# Redesigning a minibinder against a glycosidase

The binder, a 79-residue miniprotein, covers a glycosidase surface made of beta strands and their connecting loops, with a mix of aromatic, aliphatic and charged side chains. All structures and binding outcomes here are computed predictions, not laboratory measurements.

Target: MMDYVNGLWVNPRKVPNINSELNEDQPFITPEGNELWFTGQSRLGYPGPAIFRSLKTKDGWREPEEIVSNFAGEPVLDAQGNLYFVHHYVTKNMKIIEADIYVAYKK

Starting binder: GVTARVEGNTAIATDDDDPDAEIRLELIQASSPRRRPVASALRDADGVLRLIVARAPIDPSDPEDVLALQDYTRLFSAQ

Structure prediction before any mutation:
């Protein structure tokens, strides 16, 4: 982690996630070791958990990108790169009324 | 322009002006078969194609279906 290392904001988060507090959970790393998918708290203002992806570069792991929002989690990829995840359908009173499984196809 | 459609249990977002842009999301297991997915799509402020999927209520006078009106799913870009 170099440059970034430095510069930037990096730091420190070596253990990649721990810094974040706590909502980084259920990690999945691709077999090539170059993508890390995980469940965390939304950073785009949606309620509930969201699914994030961080790509590894020669300088380390990039800032995660929020890929699926709104009570989504448990990401896993298949051998073709399709993303499977669980979405909970939640009422405004925070009651879970459905737990559904989706696949998002890699293009 | 950006459009969305549903084919069976698969929601699809495309952009007529960008043939590389496509998101396909399939509901492969649901605990309530009564509600059907509805989809819309947009490009967000950063230009990323987003597919938004909701499960529309089938009967708005049914309290369980009314509770389902608040679907917040937002899904990833077609890159």
């Amino acid at each position: 982690m170099m440059d970034y290392v430095n510069g930037l904001w990096v730091n420190p988060r070596k253990v990649p996630n721990i810094n974040s507090e706590l909502n980084e959970d259920q990690p999945f790393i691709t077999p090539e070791g170059n993508e890390l998918w995980f469940t965390g708290q939304s950073r785009l203002g949606y309620p509930g958990p969201a699914i994030f992806r961080s790509l590894k570069t020669k300088d380390g792991w990039r800032e995660p990108e929020e890929i699926v929002s709104n009570f989504a989690g448990e990401p896993v990829l298949d051998a073709q790169g399709n993303l499977y995840f669980v979405h909970h359908y939640v009422t405004k009173n925070m009651k879970i009324i459905e737990a559904d499984i989706y696949v998002a196809y890699k293009k | 322009g950006v459009t969305a459609r549903v084919e069976g249990n698969t929601a699809i977002a495309t952009d007529d002006d960008d043939p590389d842009a496509e998101i396909r999301l399939e509901l492969i297991q649901a605990s309530s078969p009564r509600r059907r997915p509805v989809a819309s799509a947009l490009r967000d402020a950063d230009g990323v194609l987003r597919l938004i999927v909701a499960r529309a209520p089938i009967d708005p006078s049914d309290p369980e279906d009314v509770l389902a009106l608040q679907d917040y799913t937002r899904l990833f870009s077609a890159q």

Below, position numbers always refer to the binder, while names such as Y89 always mean target residues.

## R to M at position 24, D to I at position 71

In a word, the prediction for this mutant is: better. Methionine keeps arginine's backbone hydrogen bond and packing with Y105. The pose shifts, and where aspartate lay against Y89, isoleucine meets F85, H87 and Y102. Those rings plausibly prefer a nonpolar neighbour, though neither replacement is tested alone. Both enter the working design.

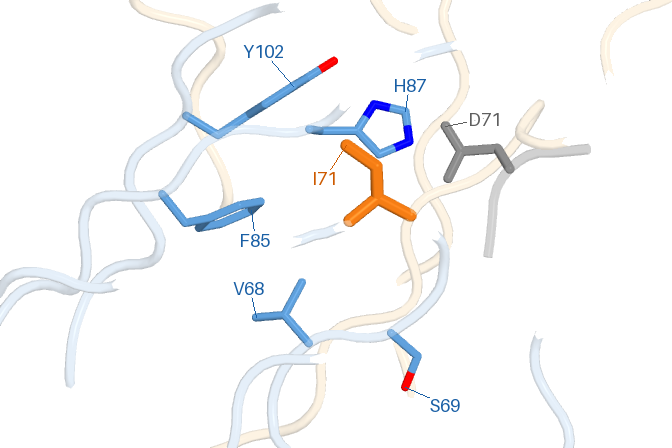
D (gray) to I (orange) at position 71 near target F85, H87 and Y102 (blue), with the old binder overlaid on the new pose. Here and below, any dashes link polar atoms that lie close in one sampled model; the description keeps to bonds found in a majority of the models.

## Y to F at position 72, A to Y at position 78

These replacements compromise predicted affinity. Position 72 trades Y46 packing and a backbone bond with S69 for contact with V68 and F85. The new tyrosine at 78 reaches L55, but position 77 loses its bond to R53. Neither is kept.

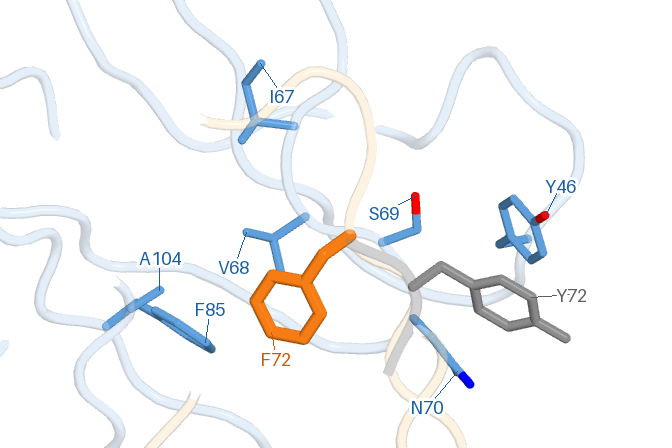
Y to F at position 72, with target Y46, V68, S69 and F85.

## E to A at position 26, R to Q at position 50

This mutant is predicted to be a far worse binder than the working design. It cannot be placed reliably, so its contacts are unknown. Glutamate was hydrogen-bonded to V103 and Y105, whereas arginine only grazed L44 and Y46, making position 26 the likelier cause.

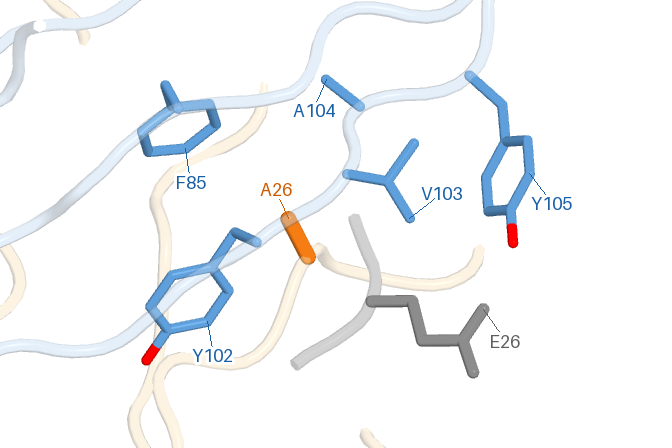
E to A at position 26, overlaid on the earlier pose beside target V103 and Y105.

## L to M at position 69, R to Y at position 74

So, mutant versus working design: they are expected to bind about the same. Position 69 gives up a faint touch on Y89. Position 74 loses its E65 salt bridge and backbone bond with I67, perhaps offset by new packing against Y105 and Y89 elsewhere in the shifted pose. The working design stays.

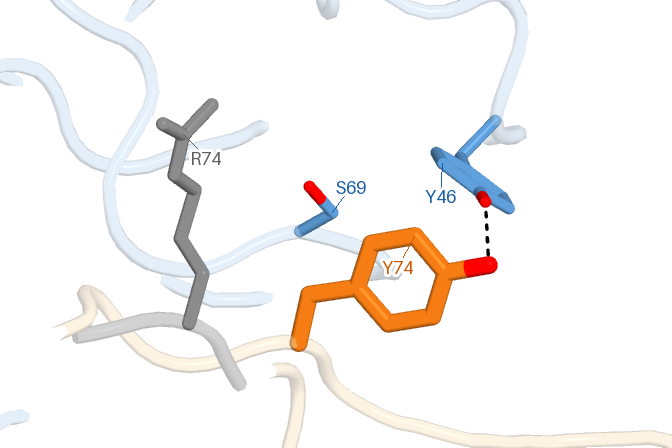
R to Y at position 74, with target Y46 and S69.

## V to A at position 66, A to E at position 68

The modelled interaction suffers badly. The pose shifts, position 68 moves from F71 to Y89, and position 66 remains peripheral. Positions 25 and 76 lose packing along A104 to K106, suggesting that accommodating the altered loop disturbs distant contacts.

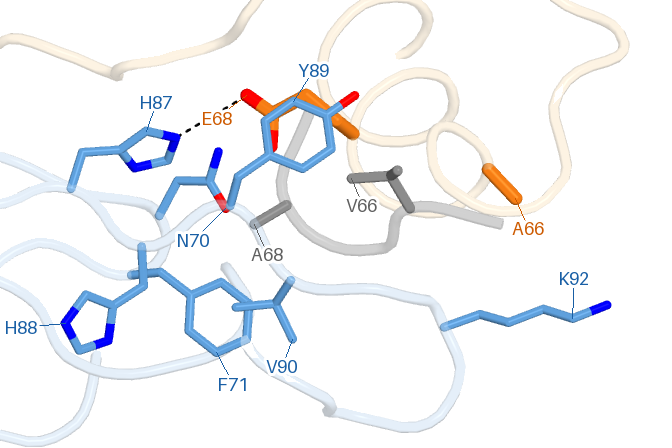
A to E at position 68 and V to A at position 66, with target F71, Y89 and K92.

## L to F at position 27, I to F at position 71

According to the prediction, this pair makes the binder far worse at holding the target. Position 27 still rests against D100 and Y102. Position 71, however, leaves F85, H87 and Y102 and merely brushes V68 to N70. A rigid ring may not fit where isoleucine does.

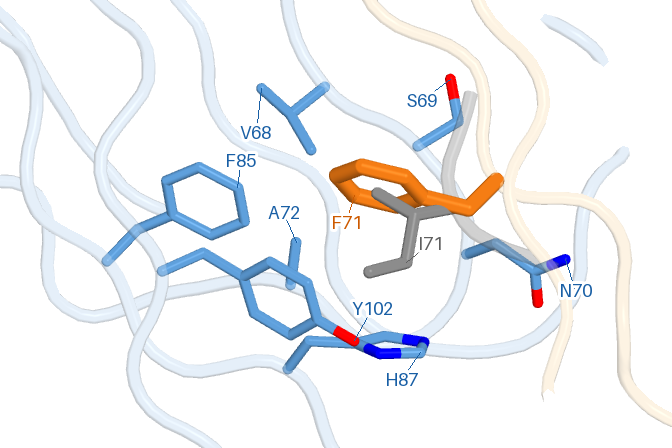
I to F at position 71, with target V68, N70, F85, H87 and Y102.

## Q to P at position 70, T to L at position 73

My one-word summary of this prediction: better. Proline retains the backbone bond to N70 and may stiffen the loop. Leucine settles against A104, which the smaller, polar threonine scarcely reached, and position 69 picks up F71. Both replacements join the working design.

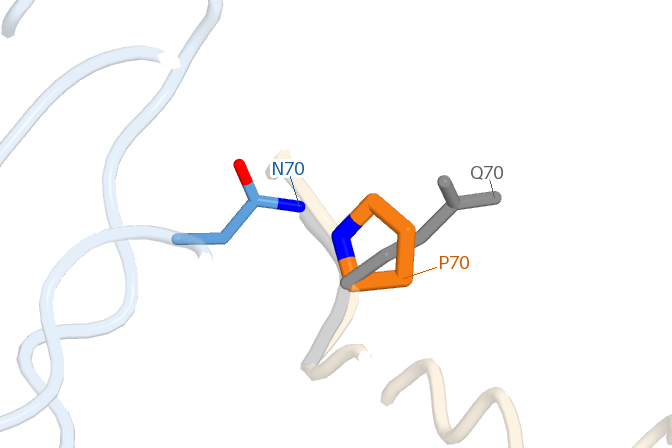
Q to P at position 70, beside target N70.

## E to K at position 26, L to N at position 73

These replacements lower predicted affinity. Lysine keeps the backbone bond with V103 but loses glutamate's hydrogen bond to Y105. Asparagine contacts V68 instead of A104. Either the charge reversal or the lost nonpolar packing could be responsible.

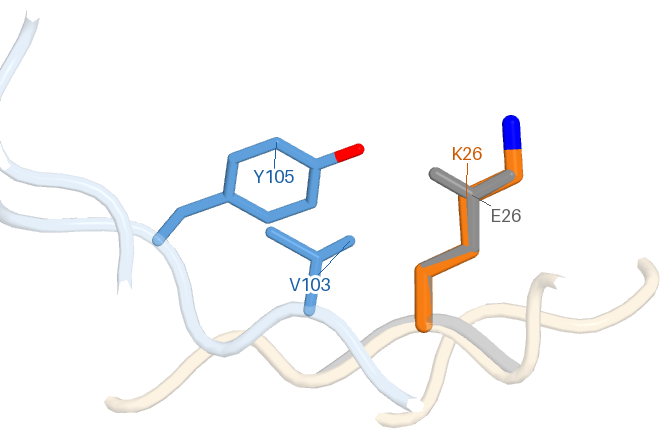
E to K at position 26, with target V103 and Y105.

## Q to R at position 29, L to D at position 73

The mutant is a worse predicted binder than the working design. Arginine preserves the backbone bond and packing with I101. Aspartate loses A104 and finds no stable partner, while position 71 loses Y102, so I suspect a charge is poorly suited to position 73.

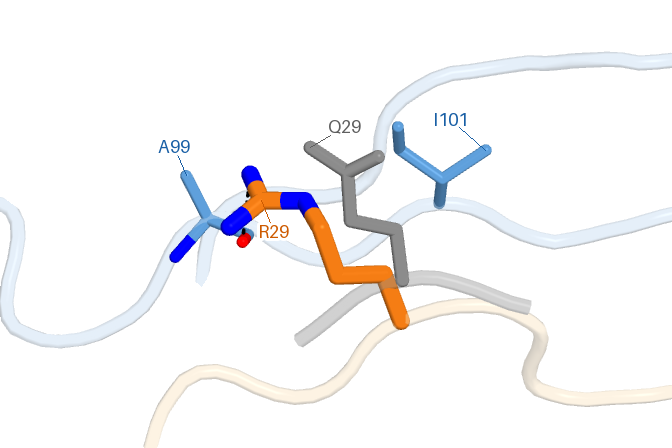
Q to R at position 29, with target A99 and I101.

## A to N at position 30, E to Q at position 64

Against the working design, computed binding is about level. Position 30 loosens from D100, and position 64 exchanges N93 and K95 for a backbone bond to K92. Bonds to E98 disappear elsewhere, possibly balanced by new Y89 and I97 contacts. Neither replacement is kept.

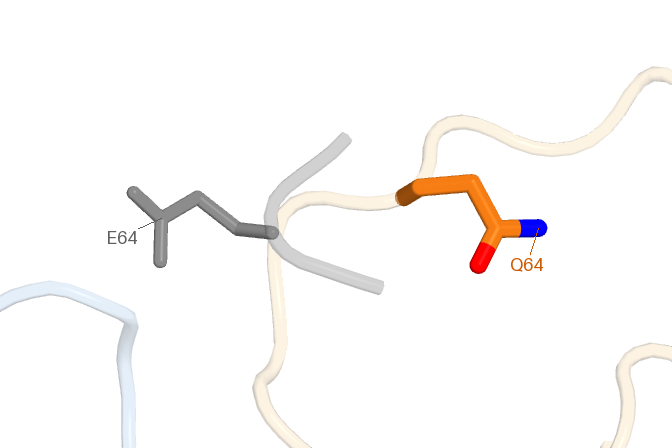
E to Q at position 64, with no target residue close enough to draw.

## R to Q at position 35, R to L at position 74

The predicted interaction suffers. Both salt bridges go, from position 35 to E98 and from 74 to E65, although leucine keeps the backbone bond with I67. Since tyrosine at 74 also lost E65 without a net cost, position 35 is my stronger suspect.

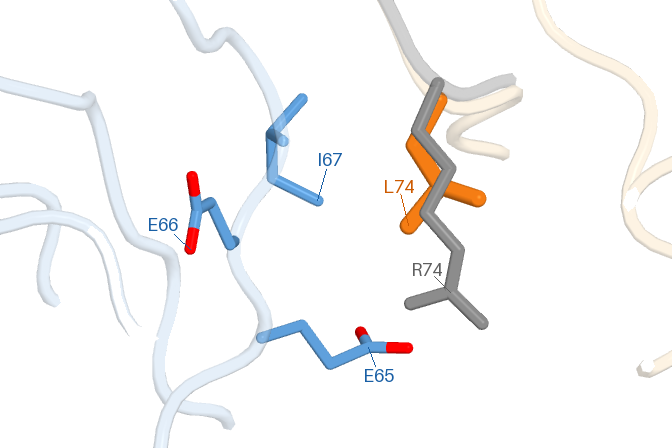
R to L at position 74, with target E65, E66 and I67.

## E to I at position 26, I to Y at position 71

The prediction has this mutant holding the target far less well. Position 26 keeps its backbone pairing but loses the Y105 hydrogen bond. In a shifted pose, tyrosine lies against P47, N70 and F71 instead of F85, H87 and Y102. Like phenylalanine, it may be too bulky for isoleucine's site.

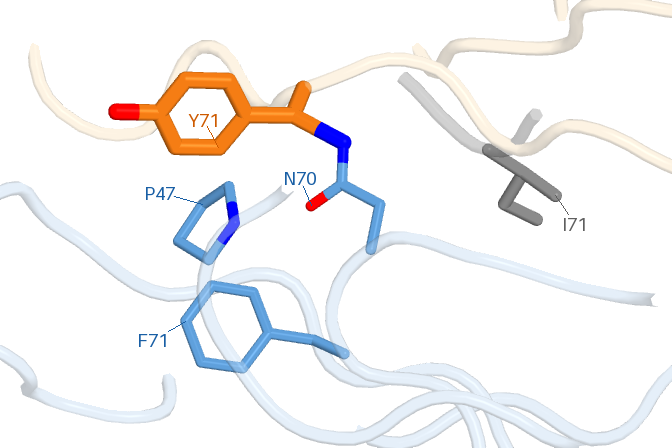
I to Y at position 71, with target P47, N70 and F71.

## L to I at position 27, Q to Y at position 29

If I had to sum up the predicted effect, it would be neutral. Isoleucine retains Y102 but drops D100, and tyrosine reproduces glutamine's contacts with I101. The bond there uses backbone atoms, which may explain the tolerance. The working design is unchanged.

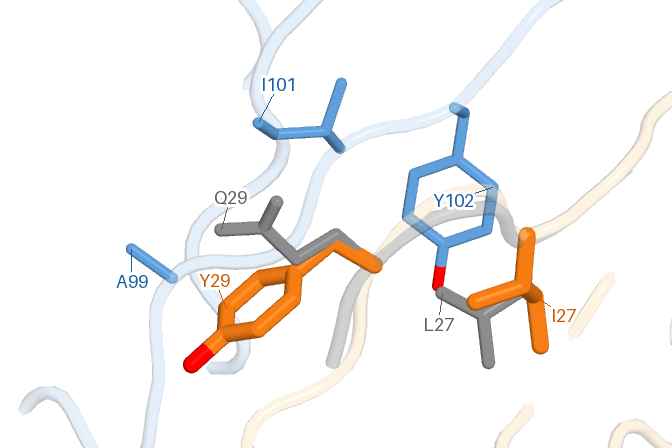
Q to Y at position 29 and L to I at position 27, with target A99, I101 and Y102.

## R to G at position 50, E to M at position 64

These replacements spare predicted affinity. Arginine only skimmed L44, glutamate contacted N93 and K95, and neither successor engages the target consistently. Both side chains look dispensable, although new bonds from position 74 to E66 and S69 may compensate. The pair is not carried forward.

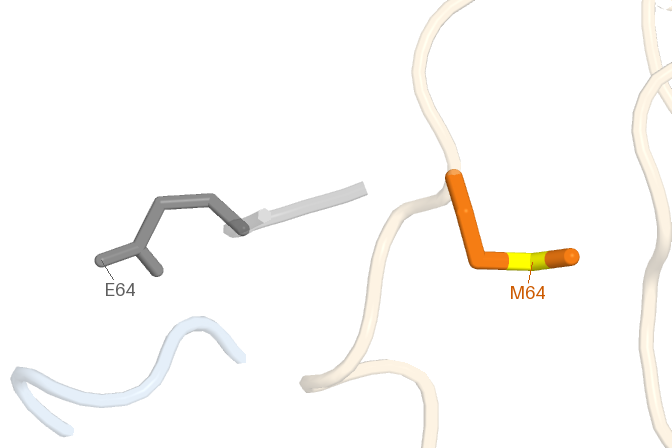
E to M at position 64, with no target residue within drawing range.

## L to G at position 25, L to V at position 69

This is a far worse binder than the working design, by prediction. Glycine removes the side chain that lay against F85, Y102 and A104, and may destabilize its strand. Valine still touches F71 and now packs against N70 and V90, but loses P47 and the V90 backbone bond. Both replacements could contribute.

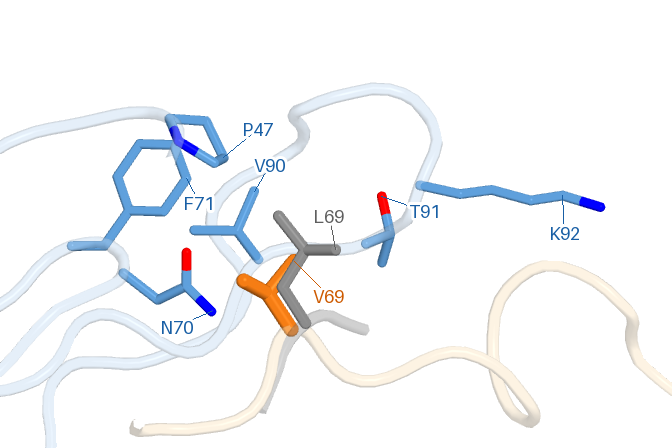
L to V at position 69, with target P47, N70, F71 and V90.

## A to D at position 68, A to P at position 78

Mutant versus working design: the mutant is expected to bind more weakly. Proline maintains alanine's contact with K106, while aspartate largely withdraws from Y89. Together with the earlier glutamate, this hints that position 68 dislikes acidic or larger side chains.

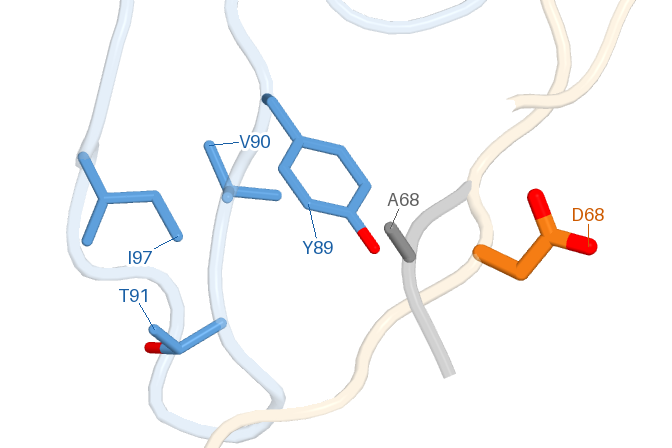
A to D at position 68, with target Y89, V90, T91 and I97.

## A to G at position 68, L to I at position 69

The modelled interaction benefits. Glycine swaps alanine's packing against Y89 for a backbone hydrogen bond, perhaps because it allows a closer approach. Isoleucine keeps P47 and the V90 backbone bond, exchanging F71 for N70 and T91. Both enter the working design.

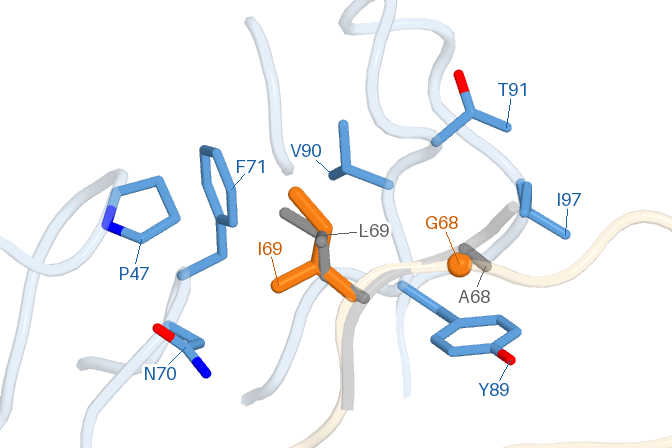
L to I at position 69 and A to G at position 68, with target P47, N70, Y89, V90 and T91.

## P to H at position 70, I to N at position 71

According to the prediction, the binder's hold becomes far worse. Histidine loses the N70 bond, and polar asparagine abandons F85, H87 and Y102. The pose shifts so that leucine at 73 takes over that patch, apparently at the expense of the loop's grip on Y89 and P47.

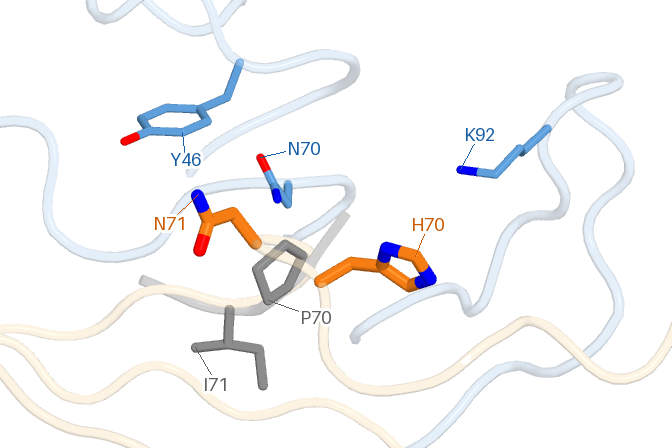
I to N at position 71 and P to H at position 70, with target Y46, N70 and K92.

## What this target wants

The best design carries R to M at position 24, A to G at 68, L to I at 69, Q to P at 70, D to I at 71 and T to L at 73. It is predicted to bind far better than the start, with a confidently modelled interface.

Final binder: GVTARVEGNTAIATDDDDPDAEIMLELIQASSPRRRPVASALRDADGVLRLIVARAPIDPSDPEDVLGIPIYLRLFSAQ

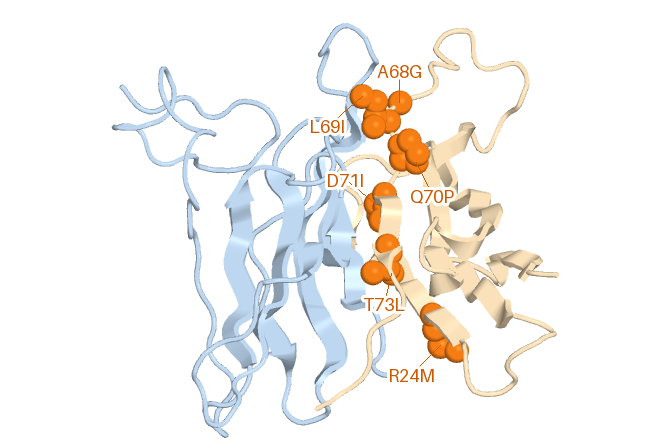
The final complex, with the target pale blue, the binder pale orange and side chains that differ from the start as orange spheres.

The predictions favor backbone pairing on two fronts: positions 24 to 29 along target I101 to Y105, and positions 72 and 74 along S69 and I67. They also favor aliphatic side chains against the target's nonpolar patches: leucine at 25 and isoleucine at 71 by F85 and Y102, and leucine at 73, which ends up against I67. Glycine, isoleucine and proline at 68 to 70 suit the loop that meets Y89, V90 and N70. Glutamate at 26 for Y105 and arginine at 35 for E98 look worth keeping, while positions 29, 50 and 64 appear more permissive.

Because replacements come in pairs, these single-position preferences are inferences. With that caveat, the predictions favor avoiding aromatic or polar residues at 71, polar ones at 73, acids at 68 and glycine at 25.